An arginine on one of the target's strands sits among several basic side chains at the site this antibody Fv covers. The target is an IprA winged helix-turn-helix domain-containing protein from Limnobaculum zhutongyuii, possibly just one domain of it. All structures and binding effects described here are calculated, and none is experimentally observed.

Target sequence: MDVIAVLSYYHAVFLWRDSYAHTKSSYLVVRHLLLQLNLLPKEKRYSINIAEFIQERTNLSRSYIMKVLSDLKTGGYITLRKGRLIELNHLPAKY

Starting Fv: VH: QVQLVQSGAELKKPGSSVKVSCKASGYTFTDDAINWVKQAPGQGLEWIGRIAPKGGNTHYNQDFKDKATLTVDKSTNTAYMELSSLRSEDTAVYYCAREYDDRLADWGQGTLVTVSS VL: DIQMTQSPSTLSASVGDRVTITCKASENIDDYLSWYQQKPGKAPKLLIYGASNLQTGVPSRFSGSGSGTDFTLTISSLQPDDFATYYCGQIFTPSTTFGQGTKVEVK

Predicted starting complex, target first:
């Protein structure tokens, strides 16, 4: 067994595990952060840009965050105005 | 292009129910919410509620949450509003309206519901 | 719920007049205000959205202004076709609300 091949295999497994942990429940991360925002009084909540709030607390891409928010808005799960959470109706368990 | 065609006028007795339809065409039905608006004779516009066809999620005016039920049939691109336990105060023209890009851009022609004994 | 207060309730005007209708929201709604025109026996027609944006096909004599709580619809030179009832409506919250209406009638 080639030593370089064995080391490369373990390096790939480690990177795959790290990548998997970050993507395992990407929607669930967004969901939890939206639920946290919804607990704030509306005066505070209305001052927070959702995409920035999520980006600051995660490794998620802005494009993924915006896609999820757009789909939740179109589905009637949330009301957004200029990137702020105006109302959360409810959130689906899965994306 | 965008059209919302509502069902015809209804004459109903008190205590009965009515189901008004709103058939949408000219856009992707699941992209935009359908709103329902009441206008009693000689009165202004009163919002009843909205339904998002994609998720089936509804929002109701508190005054109508025990009166109106909003549904959709995605296979026929049709939204419905059912009014229950009809009373004379429910006599009005009812409109459906498409909510596009944060505005009520397109309106149905209206459905007159008359409740009399 | 956000209350929308229009004034005046009725306005008498002549063709060619500059007409101003106001709408006040009970809370800040940013620019999420629309203006509608309704003629007897007809559905409402969207004129202005986002406080100041002209809907496609609406004559340029119509304009809207304001943000926050105070909004204005202006008809720069009233035409015979403009005698109607006008409503403001907010769509900032999921519970949409309308003003009580302003009837513009012949002087």
């Amino acid at each position: 067994m080639d030593v370089i091949a064995v080391l490369s295999y373990y390096h790939a497994v480690f990177l795959w595990r790290d990548s998997y942990a970050h993507t395992k429940s990407s929607y669930l991360v967004v969901r939890h952060l939206l639920l946290q925002l919804n607990l704030l009084p509306k005066e505070k909540r209305y001052s927070i840009n959702i995409a920035e709030f999520i980006q600051e607390r995660t490794n998620l891409s802005r494009s993924y965050i915006m896609k999820v928010l757009s789909d939740l808005k179109t589905g009637g799960y949330i009301t957004l105005r200029k990137g702020r959470l105006i109302e959360l109706n409810h959130l689906p368990a899965k994306y | 292009q965008v059209q919302l065609v509502q069902s015809g006028a209804e004459l109903k007795k008190p205590g009965s129910s009515v189901k008004v339809s709103c058939k949408a065409s000219g856009y992707t039905f699941t992209d935009d919410a359908i709103n329902w608006v009441k206008q009693a004779p000689g009165q202004g516009l009163e919002w009843i509620g909205r339904i998002a066809p994609k998720g089936g999620n509804t929002h109701y005016n508190q005054d109508f949450k025990d009166k109106a039920t909003l549904t959709v049939d995605k296979s026929t691109n049709t939204a419905y509003m059912e009014l229950s336990s009809l009373r004379s105060e429910d006599t009005a023209v009812y409109y459906c309206a498409r909510e596009y890009d944060d505005r009520l851009a397109d309106w149905g022609q209206g459905t007159l519901v008359t409740v009399s004994s | 719920d956000i209350q929308m207060t229009q004034s005046p309730s009725t306005l008498s005007a002549s063709v060619g007049d500059r007409v101003t209708i106001t709408c006040k929201a009970s809370e800040n709604i940013d620019d999420y205000l629309s203006w509608y025109q309704q003629k007897p026996g007809k559905a409402p027609k969207l004129l202005i959205y986002g406080a100041s944006n002209l809907q496609t096909g609406v004559p340029s004599r119509f304009s809207g202004s304001g943000s926050g709580t105070d909004f204005t619809l202006t008809i720069s030179s009233l035409q015979p076709d403009d005698f109607a009832t006008y409503y403001c409506g907010q769509i900032f919250t999921p519970s949409t609300t309308f003003g009580q209406g302003t009837k513009v009638e012949v002087k």

Numbering is sequential along each chain. HC and LC mark the antibody's heavy and light chains, and residues without either label belong to the target.

The arginine is Arg81. In the starting model, HC Asp102 forms salt bridges with it and Lys73, while LC Tyr32 and LC Phe92 pack against it. LC Glu27 pairs with Lys42, and LC Asp31 with Lys82. CDR-H2 lies across Thr74 to Tyr77, where a helix runs into a loop, with HC Lys54 reaching Asp71. Each design is built on the current lead and compared with it, beginning with this Fv.

The first design combines HC His59Thr with LC Phe92Lys, and predicted affinity falls sharply. No reliable pose emerges. The CDR-H2 histidine only grazes Glu87, whereas the CDR-L3 phenylalanine packs against Tyr46, Arg81 and Ile86. A lysine beside Arg81 could be repelled, though the two substitutions cannot be separated here.

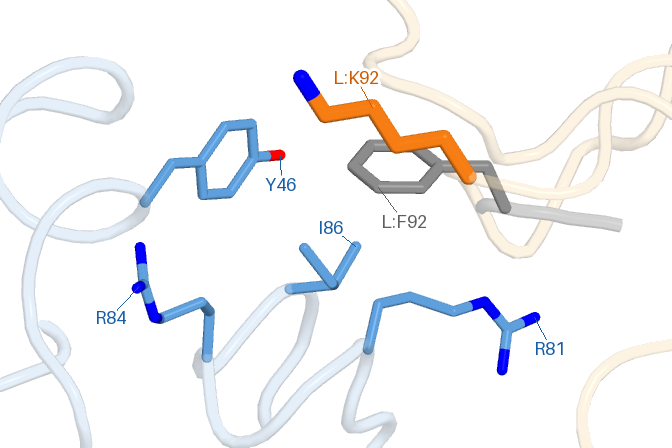
LC Phe92Lys near Tyr46, Arg81, Arg84 and Ile86, with the old side chain gray, the new one orange and target residues blue. Only one of the repeated predictions is pictured each time, with dashes for its possible hydrogen bonds; the discussion ignores those that don't recur across predictions.

HC Asn57Ala, in CDR-H2, is disfavored by the calculation. The asparagine hydrogen-bonds to the Gly75 backbone and to His90, and lies against Gly76 and Tyr77. Alanine keeps only the Gly76 contact, presumably lacking both the reach and the polar groups for the rest.

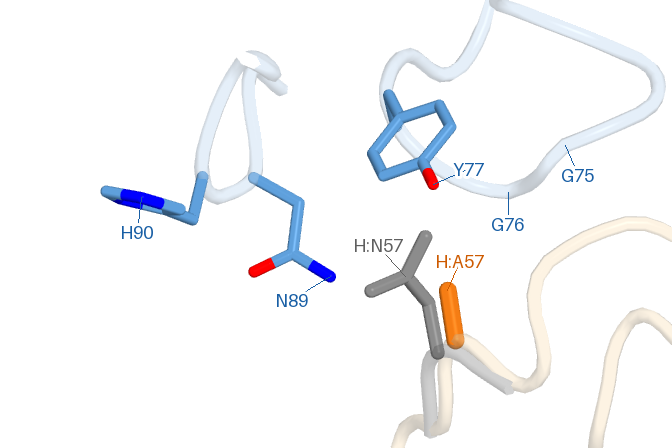
HC Asn57Ala beside Gly75, Gly76, Tyr77, Asn89 and His90.

With LC Phe92Val, predicted affinity drops steeply. Valine still meets Tyr46, but the packing on Arg81 and Ile86 goes, as does the backbone hydrogen bond to Arg81. HC Asp102 loses both salt bridges, and HC Asp32 and HC Glu99 take up Lys73 and Arg81 instead. Hydrophobicity alone seems insufficient, and the broad ring may help position Arg81 for its other partners.

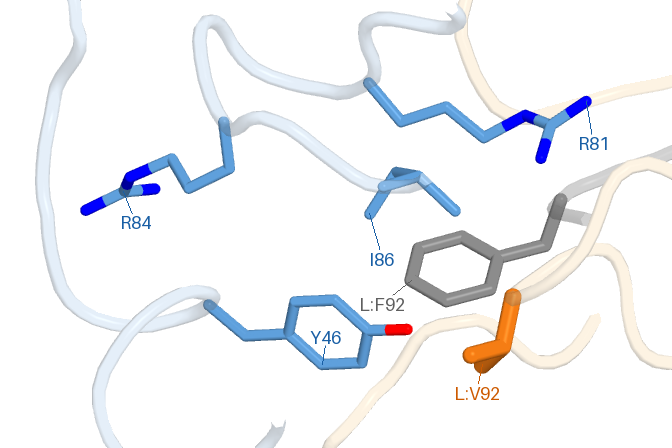
LC Phe92Val with Tyr46, Arg81, Arg84 and Ile86.

HC Ala52Ser is predicted to improve binding and becomes the current lead. Both side chains only brush Thr74, Gly75 and Gly76, so the contacts do not explain the gain. A small hydroxyl may suit the nearby polar backbone or steady CDR-H2.

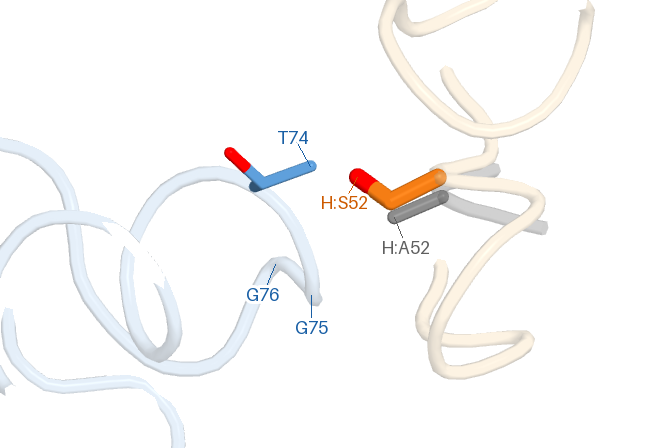
HC Ala52Ser facing Thr74, Gly75 and Gly76.

Pairing HC Asp102Glu with LC Thr96Ile leaves predicted affinity about level, and neither is kept. The longer acid in CDR-H3 preserves the salt bridges to Lys73 and Arg81 and adds packing against Arg81. LC position 96, in CDR-L3, makes no persistent target contact as either residue.

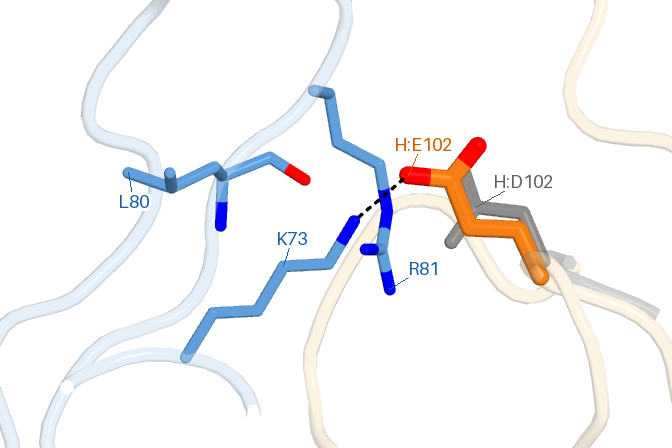
HC Asp102Glu with Lys73, Leu80 and Arg81.

The calculation disfavors HC Ser52Thr. Threonine presses on Gly75 and Gly76, which serine only skims, and across the interface LC Asp30 loses a salt bridge it makes to Lys82 in the current lead. The extra methyl probably crowds the glycines, so closer contact need not mean a better fit.

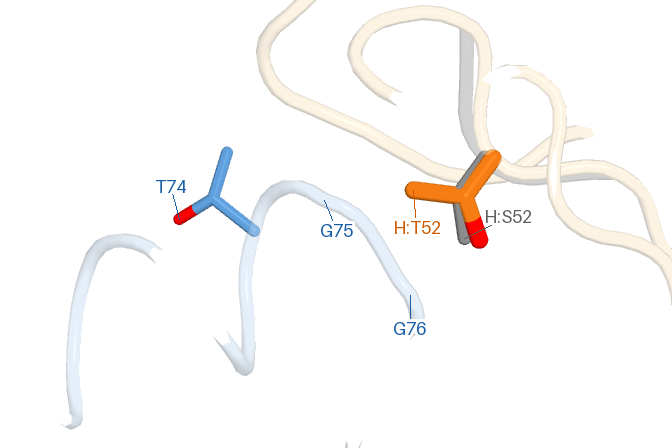
HC Ser52Thr next to Thr74, Gly75 and Gly76.

LC Tyr32Asp is predicted to impair binding severely, and the complex cannot be modelled with confidence. This CDR-L1 tyrosine lies along Arg81 and Lys82 and hydrogen-bonds to the Lys82 backbone. An acid looks like a natural partner for two basic residues, but their long aliphatic stems also offer a packing surface, which aspartate is probably too short and polar to cover.

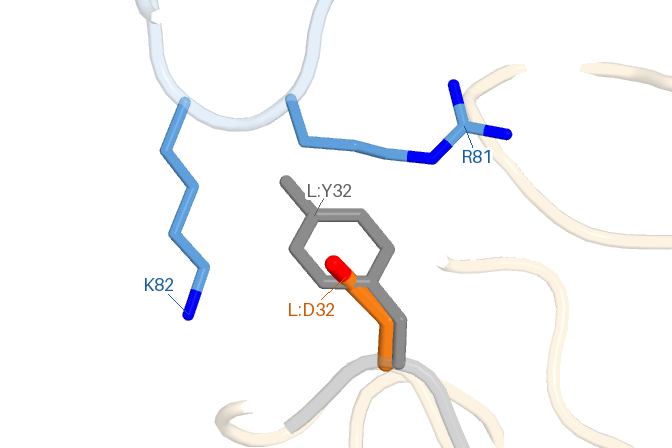
LC Tyr32Asp beside Arg81 and Lys82.

When LC Tyr32Asp is combined with LC Pro94Ser, predicted affinity again falls far below the current lead's, with no dependable pose. The CDR-L3 proline normally rests on Thr79 and Glu87. Since the aspartate alone has a similar effect, we learn little about serine beyond its failure to compensate.

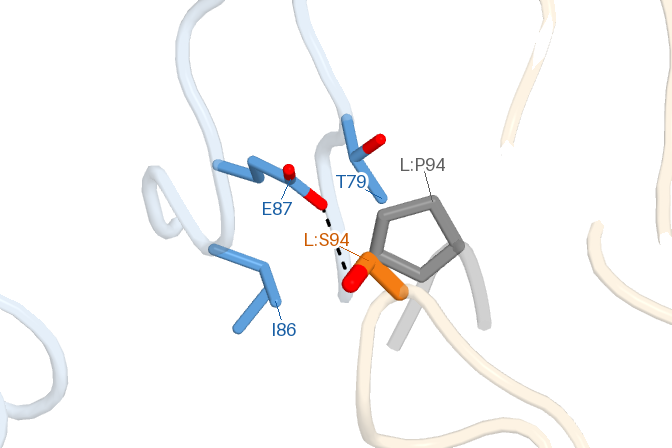
LC Pro94Ser near Thr79, Ile86 and Glu87.

HC Glu99Asp makes little difference to predicted binding and is not retained. The CDR-H3 glutamate is at the edge of Arg81's reach, and the shorter aspartate has no lasting target contact. That marginal interaction appears to contribute little.

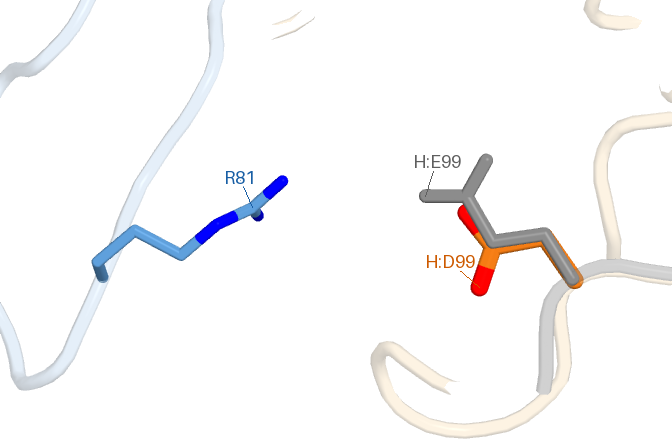
HC Glu99Asp near Arg81.

HC Asn57Lys together with LC Asp30Glu is predicted to impair binding. Lysine packs along Gly76, Tyr77 and Asn89 but makes neither of the asparagine's hydrogen bonds. In CDR-L1, the lengthened acid switches from Lys82 to Arg84. HC Lys54 gains a hydrogen bond to Thr74, while the HC Asp102 bridge to Lys73 and the LC Tyr32 hydrogen bond disappear. Either substitution could be responsible, though the lost asparagine bonds echo the alanine result.

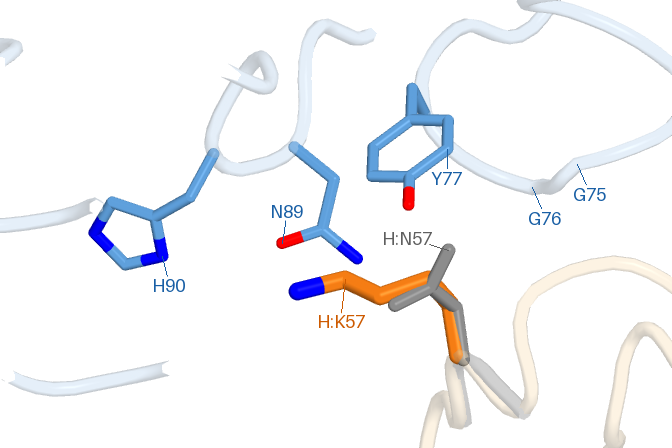
HC Asn57Lys among Gly75, Gly76, Tyr77, Asn89 and His90.

The next design carries LC Tyr32His and LC Phe92Tyr, and the calculation strongly disfavors it. With no trustworthy pose, there are no new contacts to read. Both rings flanking Arg81 stay aromatic, but one becomes smaller and more polar and the other gains a hydroxyl. Aromaticity alone evidently does not suffice, although we cannot tell which change matters.

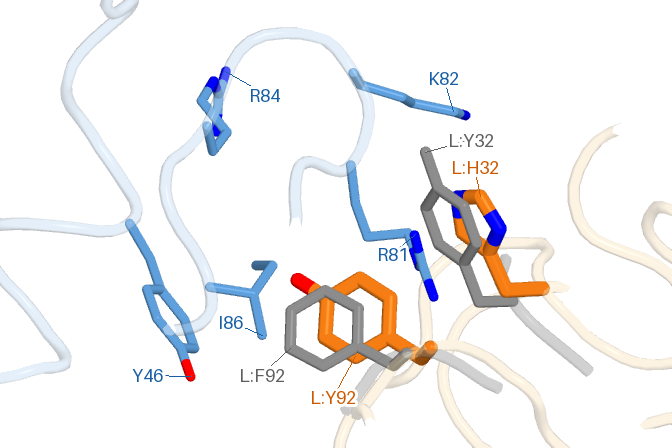
LC Tyr32His and LC Phe92Tyr with Tyr46, Arg81, Lys82, Arg84 and Ile86.

Predicted affinity falls a long way with HC Ser52Val. Valine packs on Gly76, while HC Lys54 loses its Asp71 salt bridge and Gly75 contact, and HC Asp102 lets go of Lys73. Valine is about the size of threonine but has no hydroxyl, which suggests that branching is costly here and more so when wholly nonpolar.

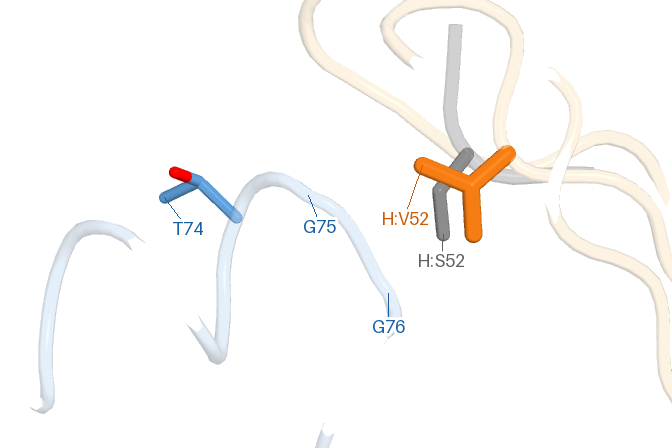
HC Ser52Val against Thr74, Gly75 and Gly76.

HC Gly55Glu with HC Asn57Leu is also heavily disfavored by the calculation. Where glycine lightly touches Gly75 and Tyr77, glutamate packs on Tyr77 and hydrogen-bonds to it. Leucine keeps only the Tyr77 contact of the asparagine it replaces. The Fv shifts on the target, and HC Lys54 parts from Asp71 and Thr74. Together, these substitutions seem to trade the close fit of CDR-H2 for contacts with one tyrosine.

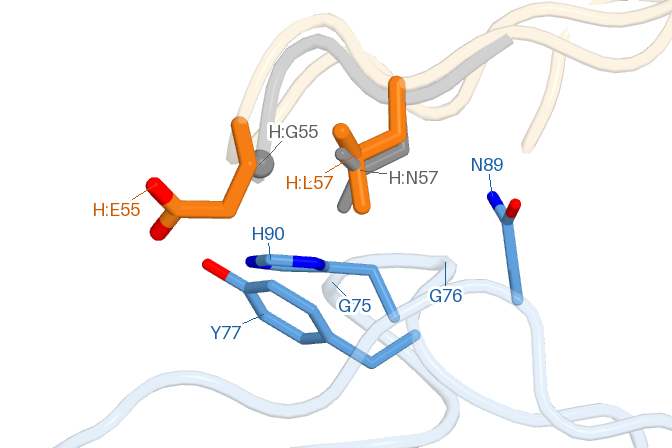
HC Gly55Glu and HC Asn57Leu around Gly75, Gly76, Tyr77, Asn89 and His90.

Combining HC Ser52Ile with LC Asp31Asn brings a large fall in predicted affinity. Isoleucine sits on Gly76, and HC Lys54 and HC Asp102 lose the same contacts as with valine, again suggesting crowding. The neutral asparagine in CDR-L1 gives up the Lys82 salt bridge and scarcely reaches that residue, which may add to the cost.

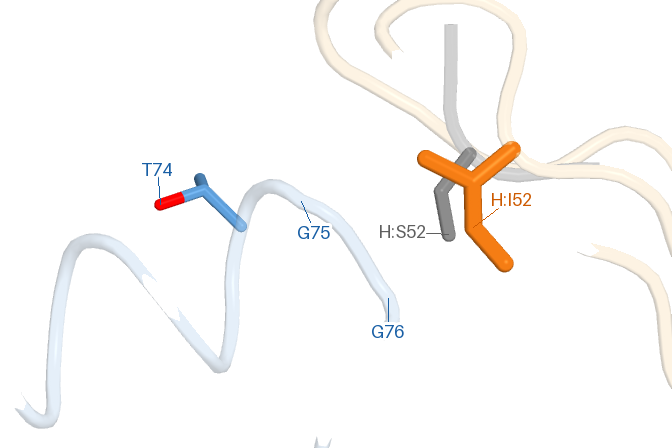
HC Ser52Ile beside Thr74, Gly75 and Gly76.

With HC Gly56Asp and HC Asp102Glu, predicted affinity rises, and both pass into the current lead alongside HC Ser52. The new CDR-H2 aspartate just reaches Gly75, where glycine has no steady contact, and neighboring HC Gly55 gains a backbone-to-backbone hydrogen bond with Gly75. The glutamate again holds both salt bridges and packs on Arg81. Its earlier pairing was neutral, which hints at a role for the aspartate in settling the loop, but neither is tested alone.

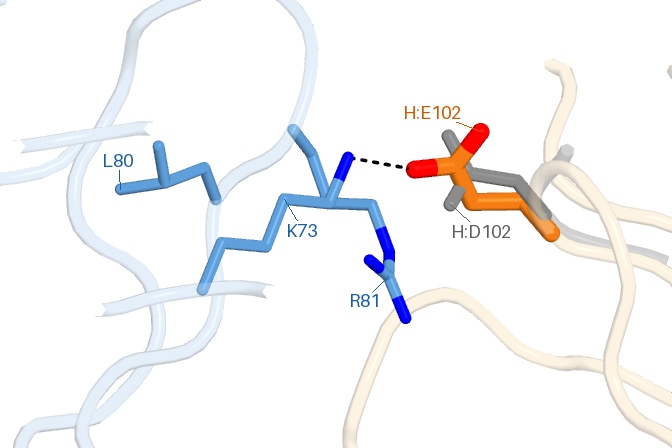
HC Asp102Glu alongside Lys73, Leu80 and Arg81.

LC Pro94Lys is predicted to impair binding. Lysine keeps the packing on Thr79 and Glu87, hydrogen-bonds to the Gly76 backbone and bonds to Glu87 through its own backbone. LC Thr93 also comes to rest on Glu87. These added contacts do not account for the decline, which may reflect the loss of proline's restraint on CDR-L3.

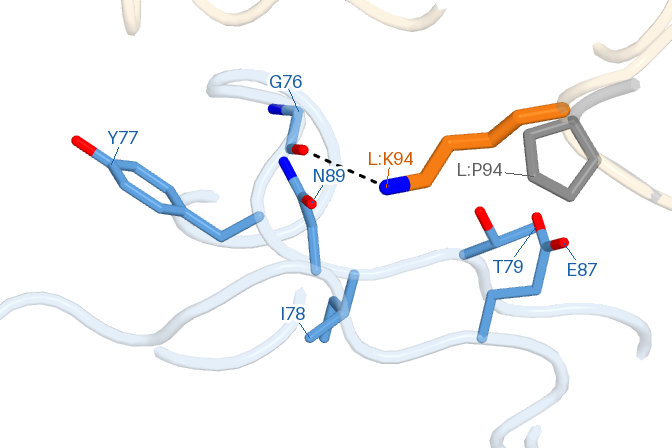
LC Pro94Lys near Gly76, Tyr77, Thr79, Glu87 and Asn89.

The calculation strongly disfavors HC Thr58Asn with LC Phe92Asp, and finds no convincing pose. The CDR-H2 threonine has only a glancing contact with Asn89, so the missing ring is the likelier cause, given the effect of valine alone at that position. A charge complementary to Arg81 apparently cannot replace packing across Tyr46, Arg81 and Ile86.

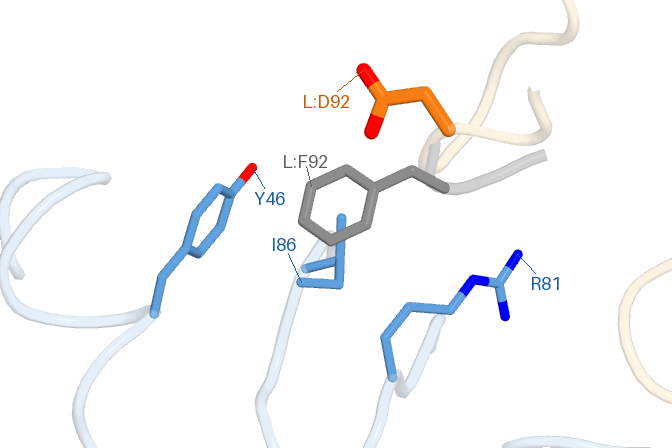
LC Phe92Asp laid onto the earlier design's pose, with Tyr46, Arg81 and Ile86.

LC Tyr32Phe leaves predicted affinity essentially unchanged, and the current lead keeps its tyrosine. Phenylalanine still packs on Arg81 and Lys82 but cannot hydrogen-bond to the Lys82 backbone. Set beside the aspartate result, this suggests that the ring does most of the work and the hydroxyl is dispensable.

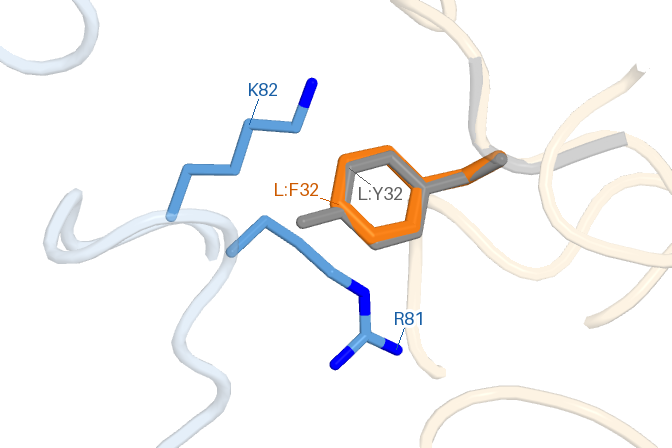
LC Tyr32Phe against Arg81 and Lys82.

The best design overall carries HC Ala52Ser, HC Gly56Asp and HC Asp102Glu, with the light chain unchanged. Its interface is modelled confidently, and its predicted binding is far better than that of the starting Fv.

Final Fv: VH: QVQLVQSGAELKKPGSSVKVSCKASGYTFTDDAINWVKQAPGQGLEWIGRISPKGDNTHYNQDFKDKATLTVDKSTNTAYMELSSLRSEDTAVYYCAREYDERLADWGQGTLVTVSS VL: DIQMTQSPSTLSASVGDRVTITCKASENIDDYLSWYQQKPGKAPKLLIYGASNLQTGVPSRFSGSGSGTDFTLTISSLQPDDFATYYCGQIFTPSTTFGQGTKVEVK

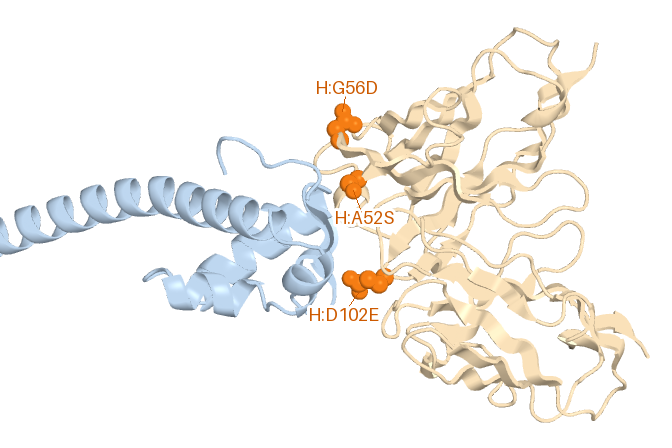
The whole final complex, with the target pale blue, the Fv pale orange and side chains that differ from the start as orange spheres.

Around Arg81, the predictions favor two rings and an acid: phenylalanine at LC 92, tyrosine or phenylalanine at LC 32, and aspartate or glutamate at HC 102 to bridge Lys73 and Arg81. The best design also keeps proline at LC 94 and acids at LC 27, 30 and 31 for Lys42 and Lys82, although those acids are not tested singly.

Over Gly75 and Gly76, the predictions favor a close, polar CDR-H2, with serine at HC 52, asparagine at HC 57 and HC Lys54 left within reach of Asp71. Aspartate at HC 56 is favored in combination with glutamate at HC 102. The calculations argue against branched side chains at HC 52, giving up the hydrogen bonds of HC Asn57, and exchanging either light-chain ring for a small or charged residue, even an acid facing this basic surface.